The target was a cell wall hydrolase SleB domain-containing protein from Hyphomicrobiales.

Target sequence, possibly one domain of the protein: MTGAYTTGNVVAASDKELWCLATAIYFEARGESYRGQVAVAQVVLNRVKDHRYPDTICGVVYQNQHRRNACQFSFACDGIPEVINDRTSWAQAQDIAAKFTNGELYLTEVADSTHYHATYVSPAWAPRMEKVTQIGLHVFYKFKRGWLFG

Starting nanobody, numbered sequentially along the chain: QVQLQESGGGLVQAGGSLRLSCAASGRNFNPITMGWFRQAPGKEREFVAAIIWVRGITYDADSVKGRFAISRDNAKNTVYLQMNSLKPEDTAVYYCAAEVDDLSGGFGGLEDYWGQGTQVTVSS

Computed backbone of the complex, before any changes:
Amino acid sequence: MTGAYTTGNVVAASDKELWCLATAIYFEARGESYRGQVAVAQVVLNRVKDHRYPDTICGVVYQNQHRRNACQFSFACDGIPEVINDRTSWAQAQDIAAKFTNGELYLTEVADSTHYHATYVSPAWAPRMEKVTQIGLHVFYKFKRGWLFG
Amino acid sequence: QVQLQESGGGLVQAGGSLRLSCAASGRNFNPITMGWFRQAPGKEREFVAAIIWVRGITYDADSVKGRFAISRDNAKNTVYLQMNSLKPEDTAVYYCAAEVDDLSGGFGGLEDYWGQGTQVTVSS
């Protein structure tokens, strides 16, 4: 079989959009494996494609940042200046963001997942969604087919 | 917690118009979709209209297409249903519903909220 990654779609992304994607990877997944980091990138881009969510990478990453504790990513709302202290992890996040948007990385086992949670929590929403896979400490989910309004 | 409160129902003659409102209250309201369902006596609840909050995309049931229009006021956390050319078969209890991001426990999920309903009666 070929490698762990397949070819994905090319997504035209500005420098700002690439920065937003790298930021999500860095703060959400820098302690995960390379595969786990690619999975987070894929979930972000899957949301961009989903009409339920903003249609830009920055829009998805910073969704609801104006609301206290309502952000999709905690780093976007925690009130702490986001400082990039780990240059190696940052360089990897930027490399993954570039490769993913160039179509060089795609995880078939993540598919069209739009949700995930840590393995050690049990969110109330998870039973309402379709479990797709687990990578590292994250369990990935997608909307059930046909479920749009309830 | 989120609470939905409908208003604007009532009695109207066939051919008339009504505007329903659904105001959301509660902390950190973050809707993905909001919309309207209705239930006539002896019938199952049926979909009427919905709006995708972020992109403003609307969907209408075939039975109301061209007659009803859903809209939103983002600042007031309110969705509206403008009902024109009303027919007796539009008589029902109208329910507001919202799919809201559940931000607890990971990369966000969905939670459903329903209003208590408002009666619309269309006389012939």

All structures and binding outcomes described here were computed from models of the target–binder complex, and none was measured.

The first design carried Phe29Arg in the binder's CDR1, and predicted binding was essentially unchanged. The substitution exchanged an aromatic ring for a flexible, positively charged side chain. Neither version could be placed reliably on the target, so no contacts could be assigned, and the starting sequence was kept.

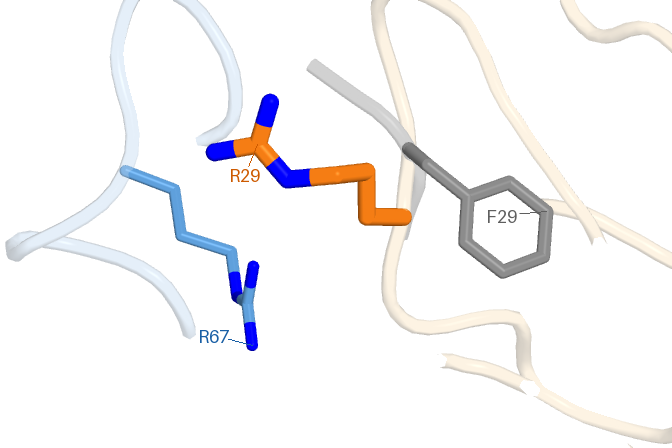
Close-up of Phe29Arg near target Arg67, with the old side chain in gray, the new one in orange and target residues in blue. Only one of the repeated predictions is pictured each time, with dashes for its possible hydrogen bonds; the description keeps to bonds found in a majority of the models.

Gly106Arg, in CDR3, ranked about level with the starting nanobody. Replacing glycine adds bulk and restricts the backbone, but the binding mode remained uncertain and the substitution was set aside.

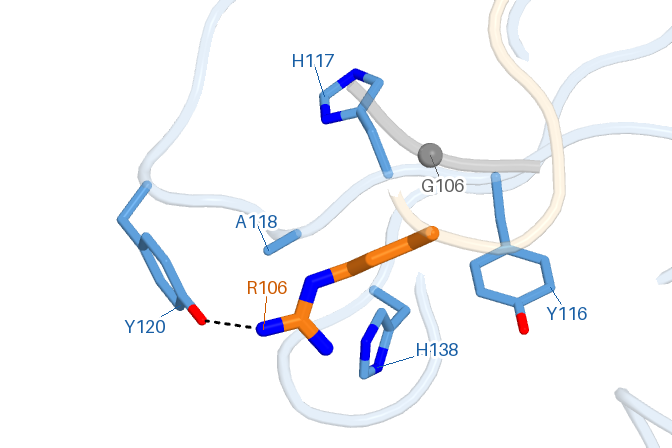
Close-up of Gly106Arg with target Tyr116, His117, Ala118, Tyr120 and His138.

Combining Arg55Pro in CDR2 with Gly105Arg and Leu110Tyr in CDR3 gave a poorer predicted binder, which was dropped. Proline removed a charged hydrogen-bond donor from one loop, while the other loop acquired larger side chains. Without a dependable model of either complex, the loss could not be traced to any one substitution.

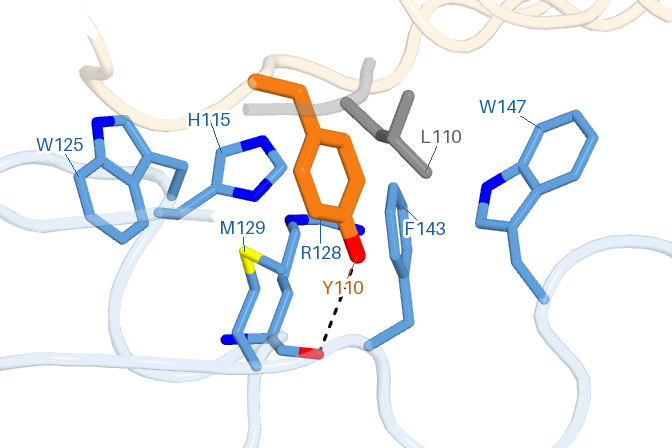
Close-up of Leu110Tyr with target His115, Trp125, Arg128, Met129, Phe143 and Trp147.

With Gly108Val, predicted affinity stayed much the same. A branched, nonpolar side chain at this CDR3 position did not settle the nanobody on the target, and glycine was retained.

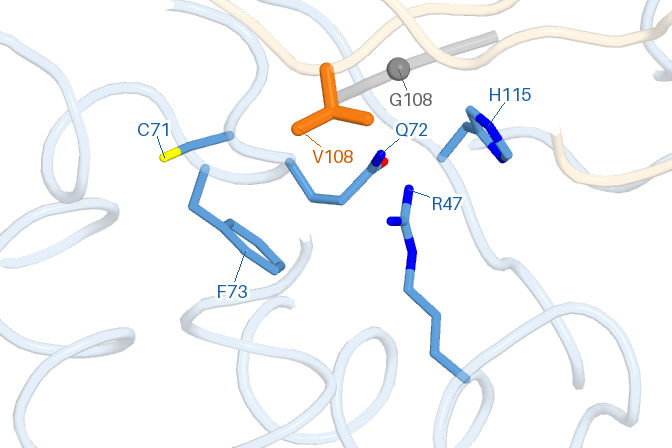
Close-up of Gly108Val with target Arg47, Cys71, Gln72, Phe73 and His115.

Leu110Arg made no appreciable difference to predicted binding. It put a positive charge in place of a hydrophobic CDR3 side chain, but no trustworthy interface emerged, and the starting sequence remained the best design so far.

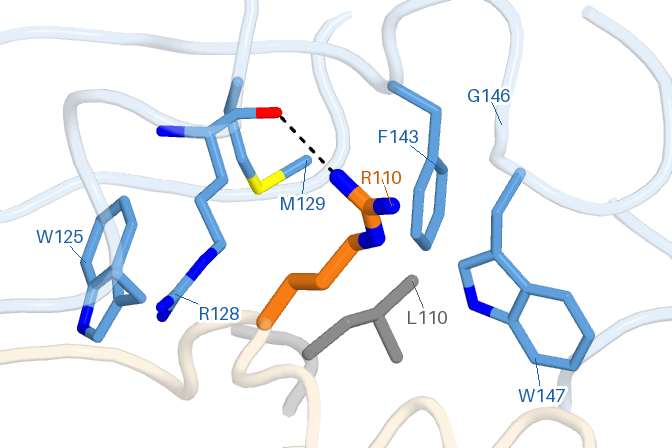
Close-up of Leu110Arg with target Trp125, Arg128, Met129, Phe143 and Trp147.

The next design joined Ile52Thr in CDR2 to Gly108Val and Leu110Glu in CDR3, and its rank hardly moved. Binder position 52 became smaller and more polar, and position 110 took a negative charge. The orientation on the target was still unresolved, and none of these substitutions was kept.

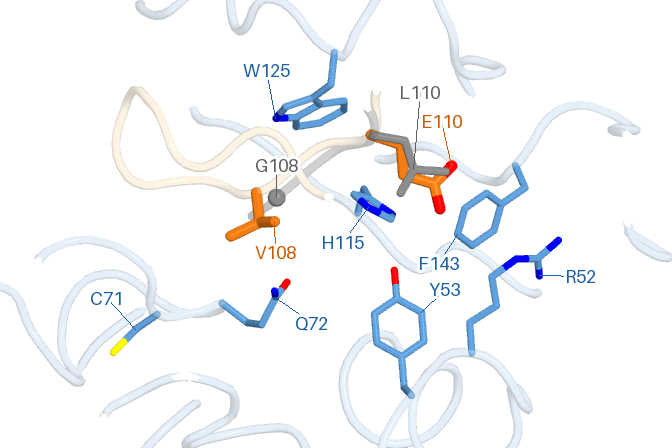
Close-up of Leu110Glu and Gly108Val with target Arg52, Tyr53, Gln72, His115, Trp125 and Phe143.

Predicted binding was reduced when Ile32Asp in CDR1 was combined with Leu103Phe and Leu110Pro in CDR3. The loss of a hydrophobic side chain to aspartate, the bulk of phenylalanine or the backbone constraint of proline could each have contributed. No reliable contacts were available to distinguish these possibilities, and the design was discarded.

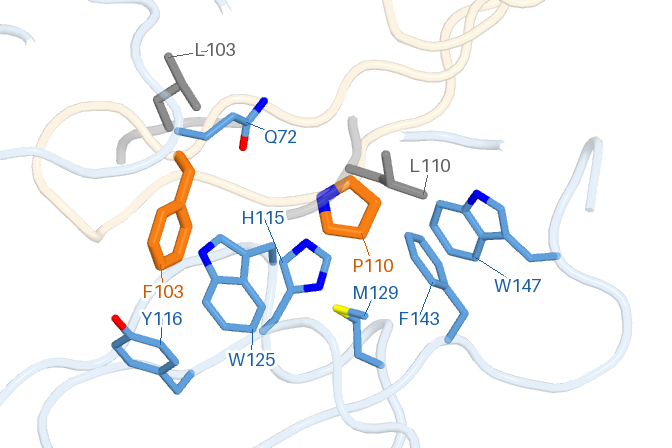
Close-up of Leu110Pro and Leu103Phe with target Gln72, His115, Tyr116, Trp125, Met129, Phe143 and Trp147.

Leu110Trp ranked alongside the starting sequence and was not adopted. The large aromatic ring did no more to define a binding mode than a charge had. In a nanobody without a settled position on the target, such indifference said little about what the site preferred.

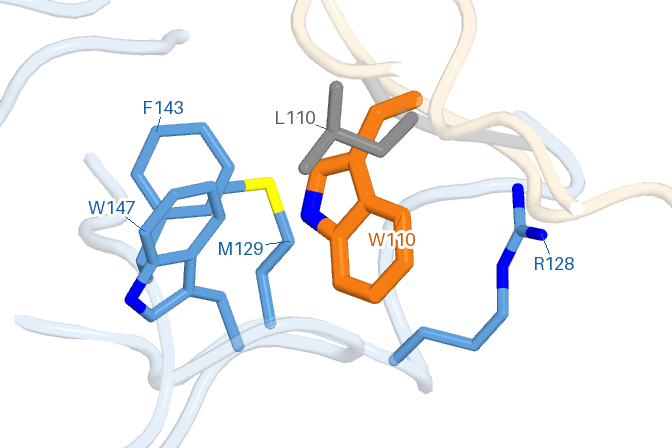
Close-up of Leu110Trp with target Arg128, Met129, Phe143 and Trp147.

Leu103Glu, in CDR3, also left predicted affinity about where it had been. The leucine had no assignable partner, and the glutamate only grazed target Gln72, with no hydrogen bond or salt bridge to make use of its charge. Leucine stayed in place.

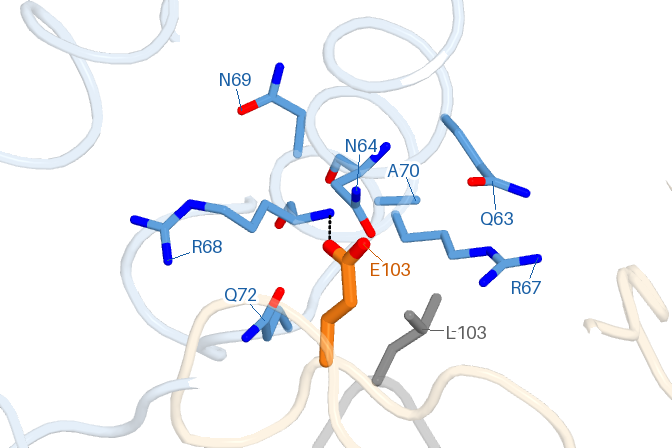
Close-up of Leu103Glu with target Gln63, Asn64, Arg67, Asn69, Ala70 and Gln72.

For Asp101Glu, predicted binding was again unchanged. The substitution preserved a negative charge in CDR3 and extended its reach by one methylene group, but the complex remained poorly defined, and aspartate was kept.

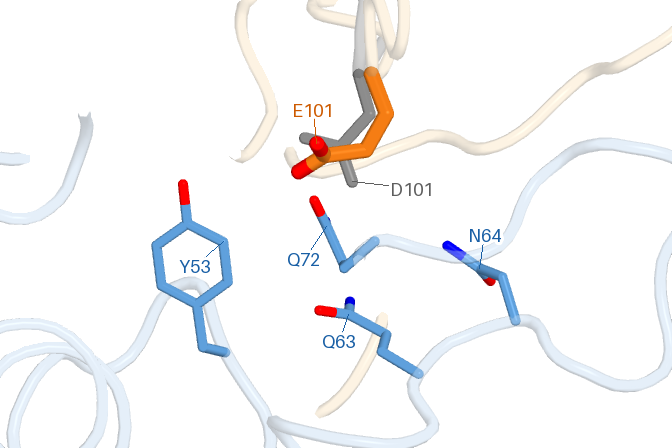
Close-up of Asp101Glu with target Tyr53, Gln63, Asn64 and Gln72.

Leu103Val, Gly105Val and Glu111Asp, all in CDR3, together produced a better predicted binder. Where the old residues could not be located with confidence, the new ones had definite partners. Binder Val103 lay against target Ala70, Cys71 and Gln72. Binder Val105 rested on target Val121 and Pro123 and made a backbone hydrogen bond to Trp125, while binder Asp111 formed a salt bridge with target Arg128.

Valine offers a compact nonpolar surface and favors an extended backbone, so the valines may have both fitted these patches and steadied the loop, with the aspartate complementing a nearby positive charge. Their separate contributions were not isolated. All three were carried forward in what became the best design so far.

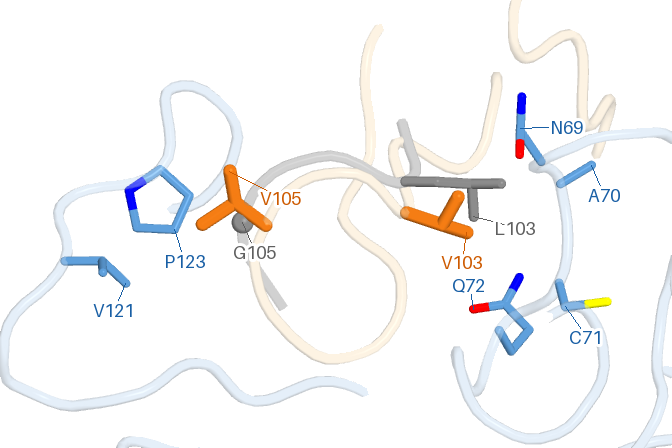
Close-up of Leu103Val and Gly105Val with target Asn69, Ala70, Cys71, Gln72, Val121 and Pro123.

On this background, Met34Tyr in CDR1 had no clear effect on predicted affinity. Methionine and tyrosine alike made only marginal contact with target Phe149, suggesting that the position contributed little to the interface. Methionine was retained.

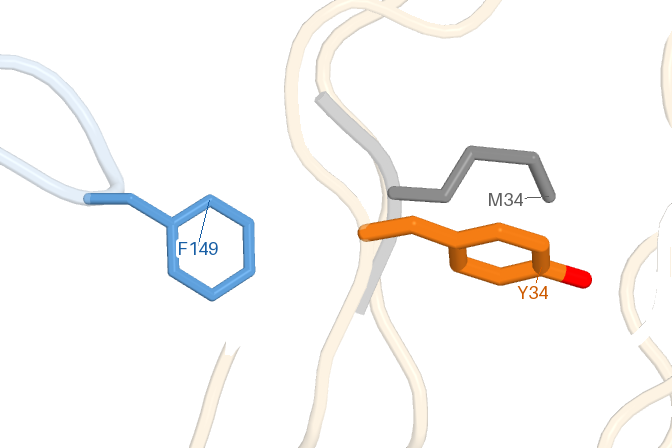
Close-up of Met34Tyr with target Phe149.

Ala98Pro, at the base of CDR3, ranked far lower than the best design so far. Alanine had merely brushed target Leu148 and Phe149, yet with proline the nanobody no longer had a credible placement. Such light contacts were unlikely to account for so large a loss. More plausibly, proline, which lacks a backbone amide hydrogen and restricts backbone rotation, distorted the strand leading into the loop. It was rejected.

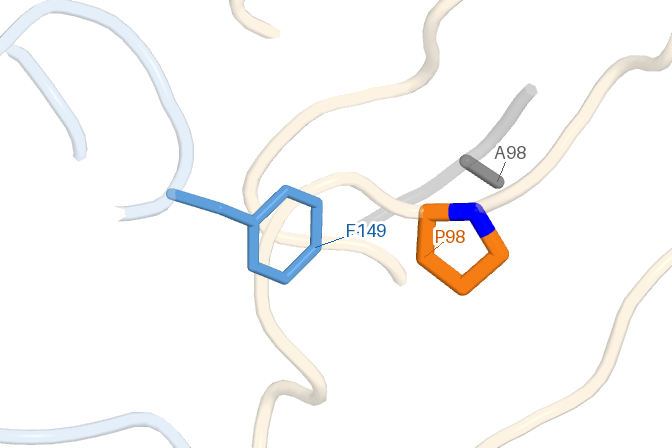
Close-up of Ala98Pro with target Phe149.

Glu99Phe, at the next CDR3 position, was predicted to boost binding. The glutamate had lain against target Trp147, Leu148 and Phe149, an uncomfortable setting for a charge, whereas the phenylalanine contacted Leu148 alone. The surrounding interface shifted as well. Binder Ile32 gained contact with target Leu148, and target Phe149 exchanged binder Phe37 and Ala97 for the CDR2 residues Ile52 and Tyr59. Binder Leu110 lost its contact with target Phe143.

The benefit probably came from removing a charge from this hydrophobic end of the target and letting nonpolar side chains regroup around it. Phe99 was carried forward.

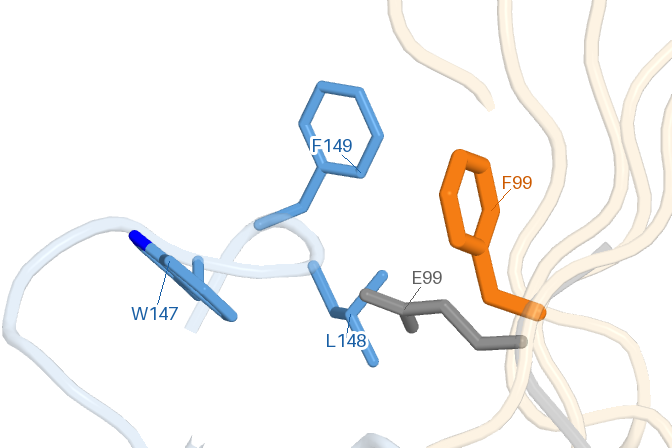
Close-up of Glu99Phe with target Trp147, Leu148 and Phe149.

Predicted affinity was higher with Asn28Tyr, Asn30Ser and Thr33Val, introduced together in CDR1. Binder Asn28 had skimmed target Arg68, Asn69 and Ala70, and the tyrosine was similarly peripheral, lightly touching the last two. At binder position 30, simple contact with target Asn64 became a hydrogen bond. Binder Val33 kept the threonine's contact with target Phe149 and also reached Leu148, while binder Leu110 recovered its contact with target Phe143.

Serine appeared suited to the polar target loop, and exchanging the threonine hydroxyl for a methyl group suited the hydrophobic patch. Either could have helped, but the substitutions were tested only as a set, and the set was kept.

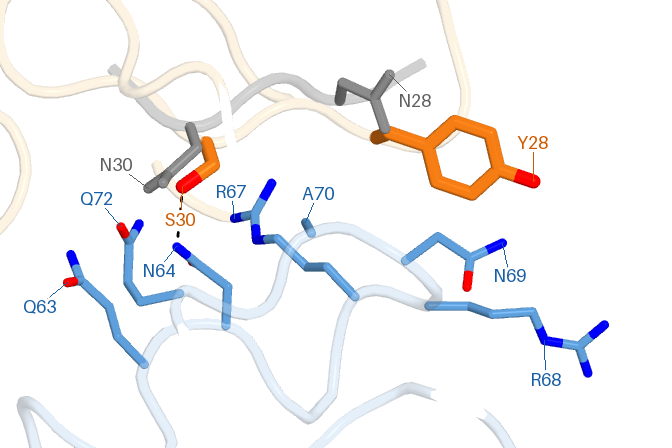
Close-up of Asn28Tyr and Asn30Ser with target Gln63, Asn64, Arg67, Arg68, Asn69, Ala70 and Gln72.

A design with Asp101Thr, Phe107Arg and Leu110Ile in CDR3 was a much poorer predicted binder. Binder Asp101 had formed a salt bridge with target Arg47, hydrogen-bonded to Tyr53 and His115, and lain against Tyr53 and Gln72. Threonine preserved only the bond to His115. Binder Phe107 had nestled among target Val43, Arg47, Gln72, Phe73 and Tyr116, with backbone hydrogen bonds to Arg47 and Tyr116. Arginine lost all of these and made a backbone hydrogen bond to target Trp125 instead. Binder Ile110 stayed against target Phe143 and Trp147, added Met129, and met Arg128 through a backbone hydrogen bond in place of the leucine's packing.

Elsewhere, binder Ser104 gained contacts with target Gln72 and Phe73, but binder Val54, Asp102 and Val105 parted from target Tyr53, Trp125 and Val121, respectively. Removing an acid and an aromatic anchor beside target Arg47, while introducing a like charge, was a plausible cause of the decline, although no substitution was isolated. None was kept.

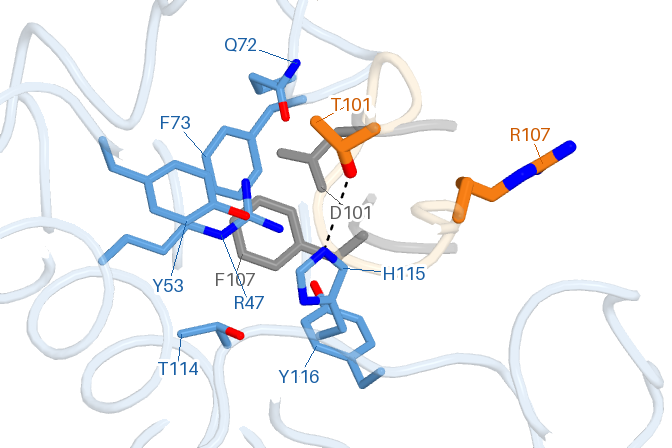
Close-up of Phe107Arg and Asp101Thr with target Arg47, Tyr53, Gln72, Phe73, His115 and Tyr116.

With Pro31Ile in CDR1, predicted binding was greatly improved. Neither proline nor isoleucine made a persistent contact with the target, so direct interactions did not explain the result. Elsewhere, binder Ser30 gained a hydrogen bond to target Gln63, binder Leu110 reached target Met129, and the salt bridge between binder Asp111 and target Arg128 reappeared, while binder Asp101 lost its packing against target Gln72. Releasing the proline constraint may have allowed CDR1, and with it the whole nanobody, to seat more favorably. The substitution was adopted.

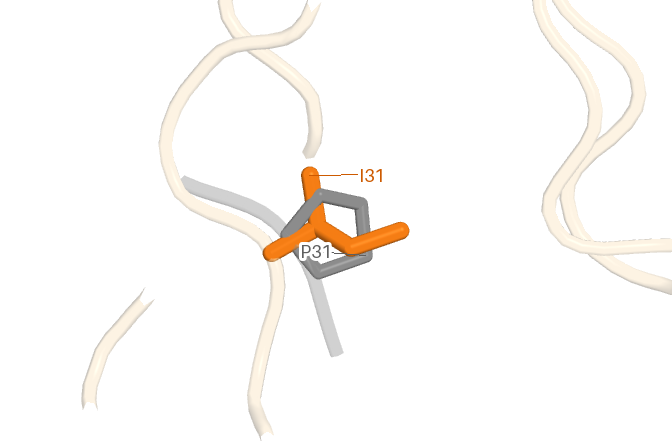
Close-up of Pro31Ile, with no target residue near enough to be drawn.

This design was the best overall, with a confidently modeled interface and far higher predicted affinity than the starting nanobody. It carried Asn28Tyr, Asn30Ser, Pro31Ile, Thr33Val, Glu99Phe, Leu103Val, Gly105Val and Glu111Asp.

Final sequence: QVQLQESGGGLVQAGGSLRLSCAASGRYFSIIVMGWFRQAPGKEREFVAAIIWVRGITYDADSVKGRFAISRDNAKNTVYLQMNSLKPEDTAVYYCAAFVDDVSVGFGGLDDYWGQGTQVTVSS

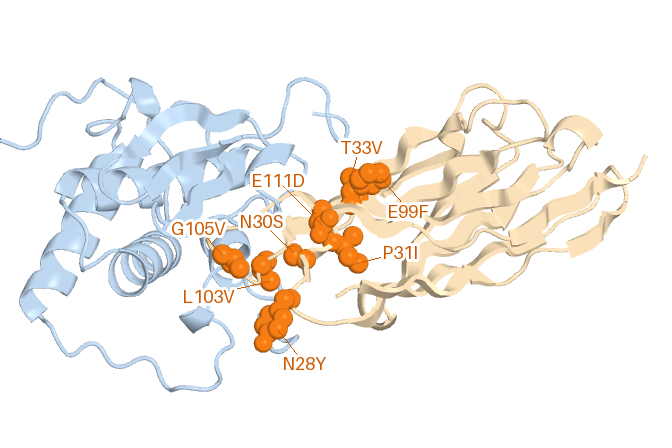
The whole final complex, with the target in pale blue, the binder in pale orange and side chains that differ from the start as orange spheres.

Taken together, the predictions favored a binder whose CDR3 carried much of the interface. It had an aromatic residue at position 107 among target Val43, Arg47, Phe73 and Tyr116, and an acid at 101 pairing with target Arg47 and hydrogen-bonding to Tyr53 and His115. Compact nonpolar residues at binder positions 103 and 105 covered target Ala70 to Gln72 and Val121 with Pro123, respectively. Binder Leu110 met target Met129, Phe143 and Trp147, and acids at binder positions 111 and 112 paired with target Arg128. These preferences rested on modeled contacts and grouped substitutions.

Around target Leu148 and Phe149, the predictions favored hydrophobic partners, supplied by binder Phe99, Ile32, Val33, Phe47, Ala50, Ile52 and Tyr59. The polar target loops were matched by hydrogen-bonding groups, with binder Ser30 engaging target Gln63 and Asn64, and binder Arg55 reaching the target backbone at Val48, Asp50, His51 and Tyr53. The predictions disfavored proline at binder position 98, preferred isoleucine to proline at 31 and phenylalanine to glutamate at 99, and argued against giving up the acid at 101 and the aromatic ring at 107 together.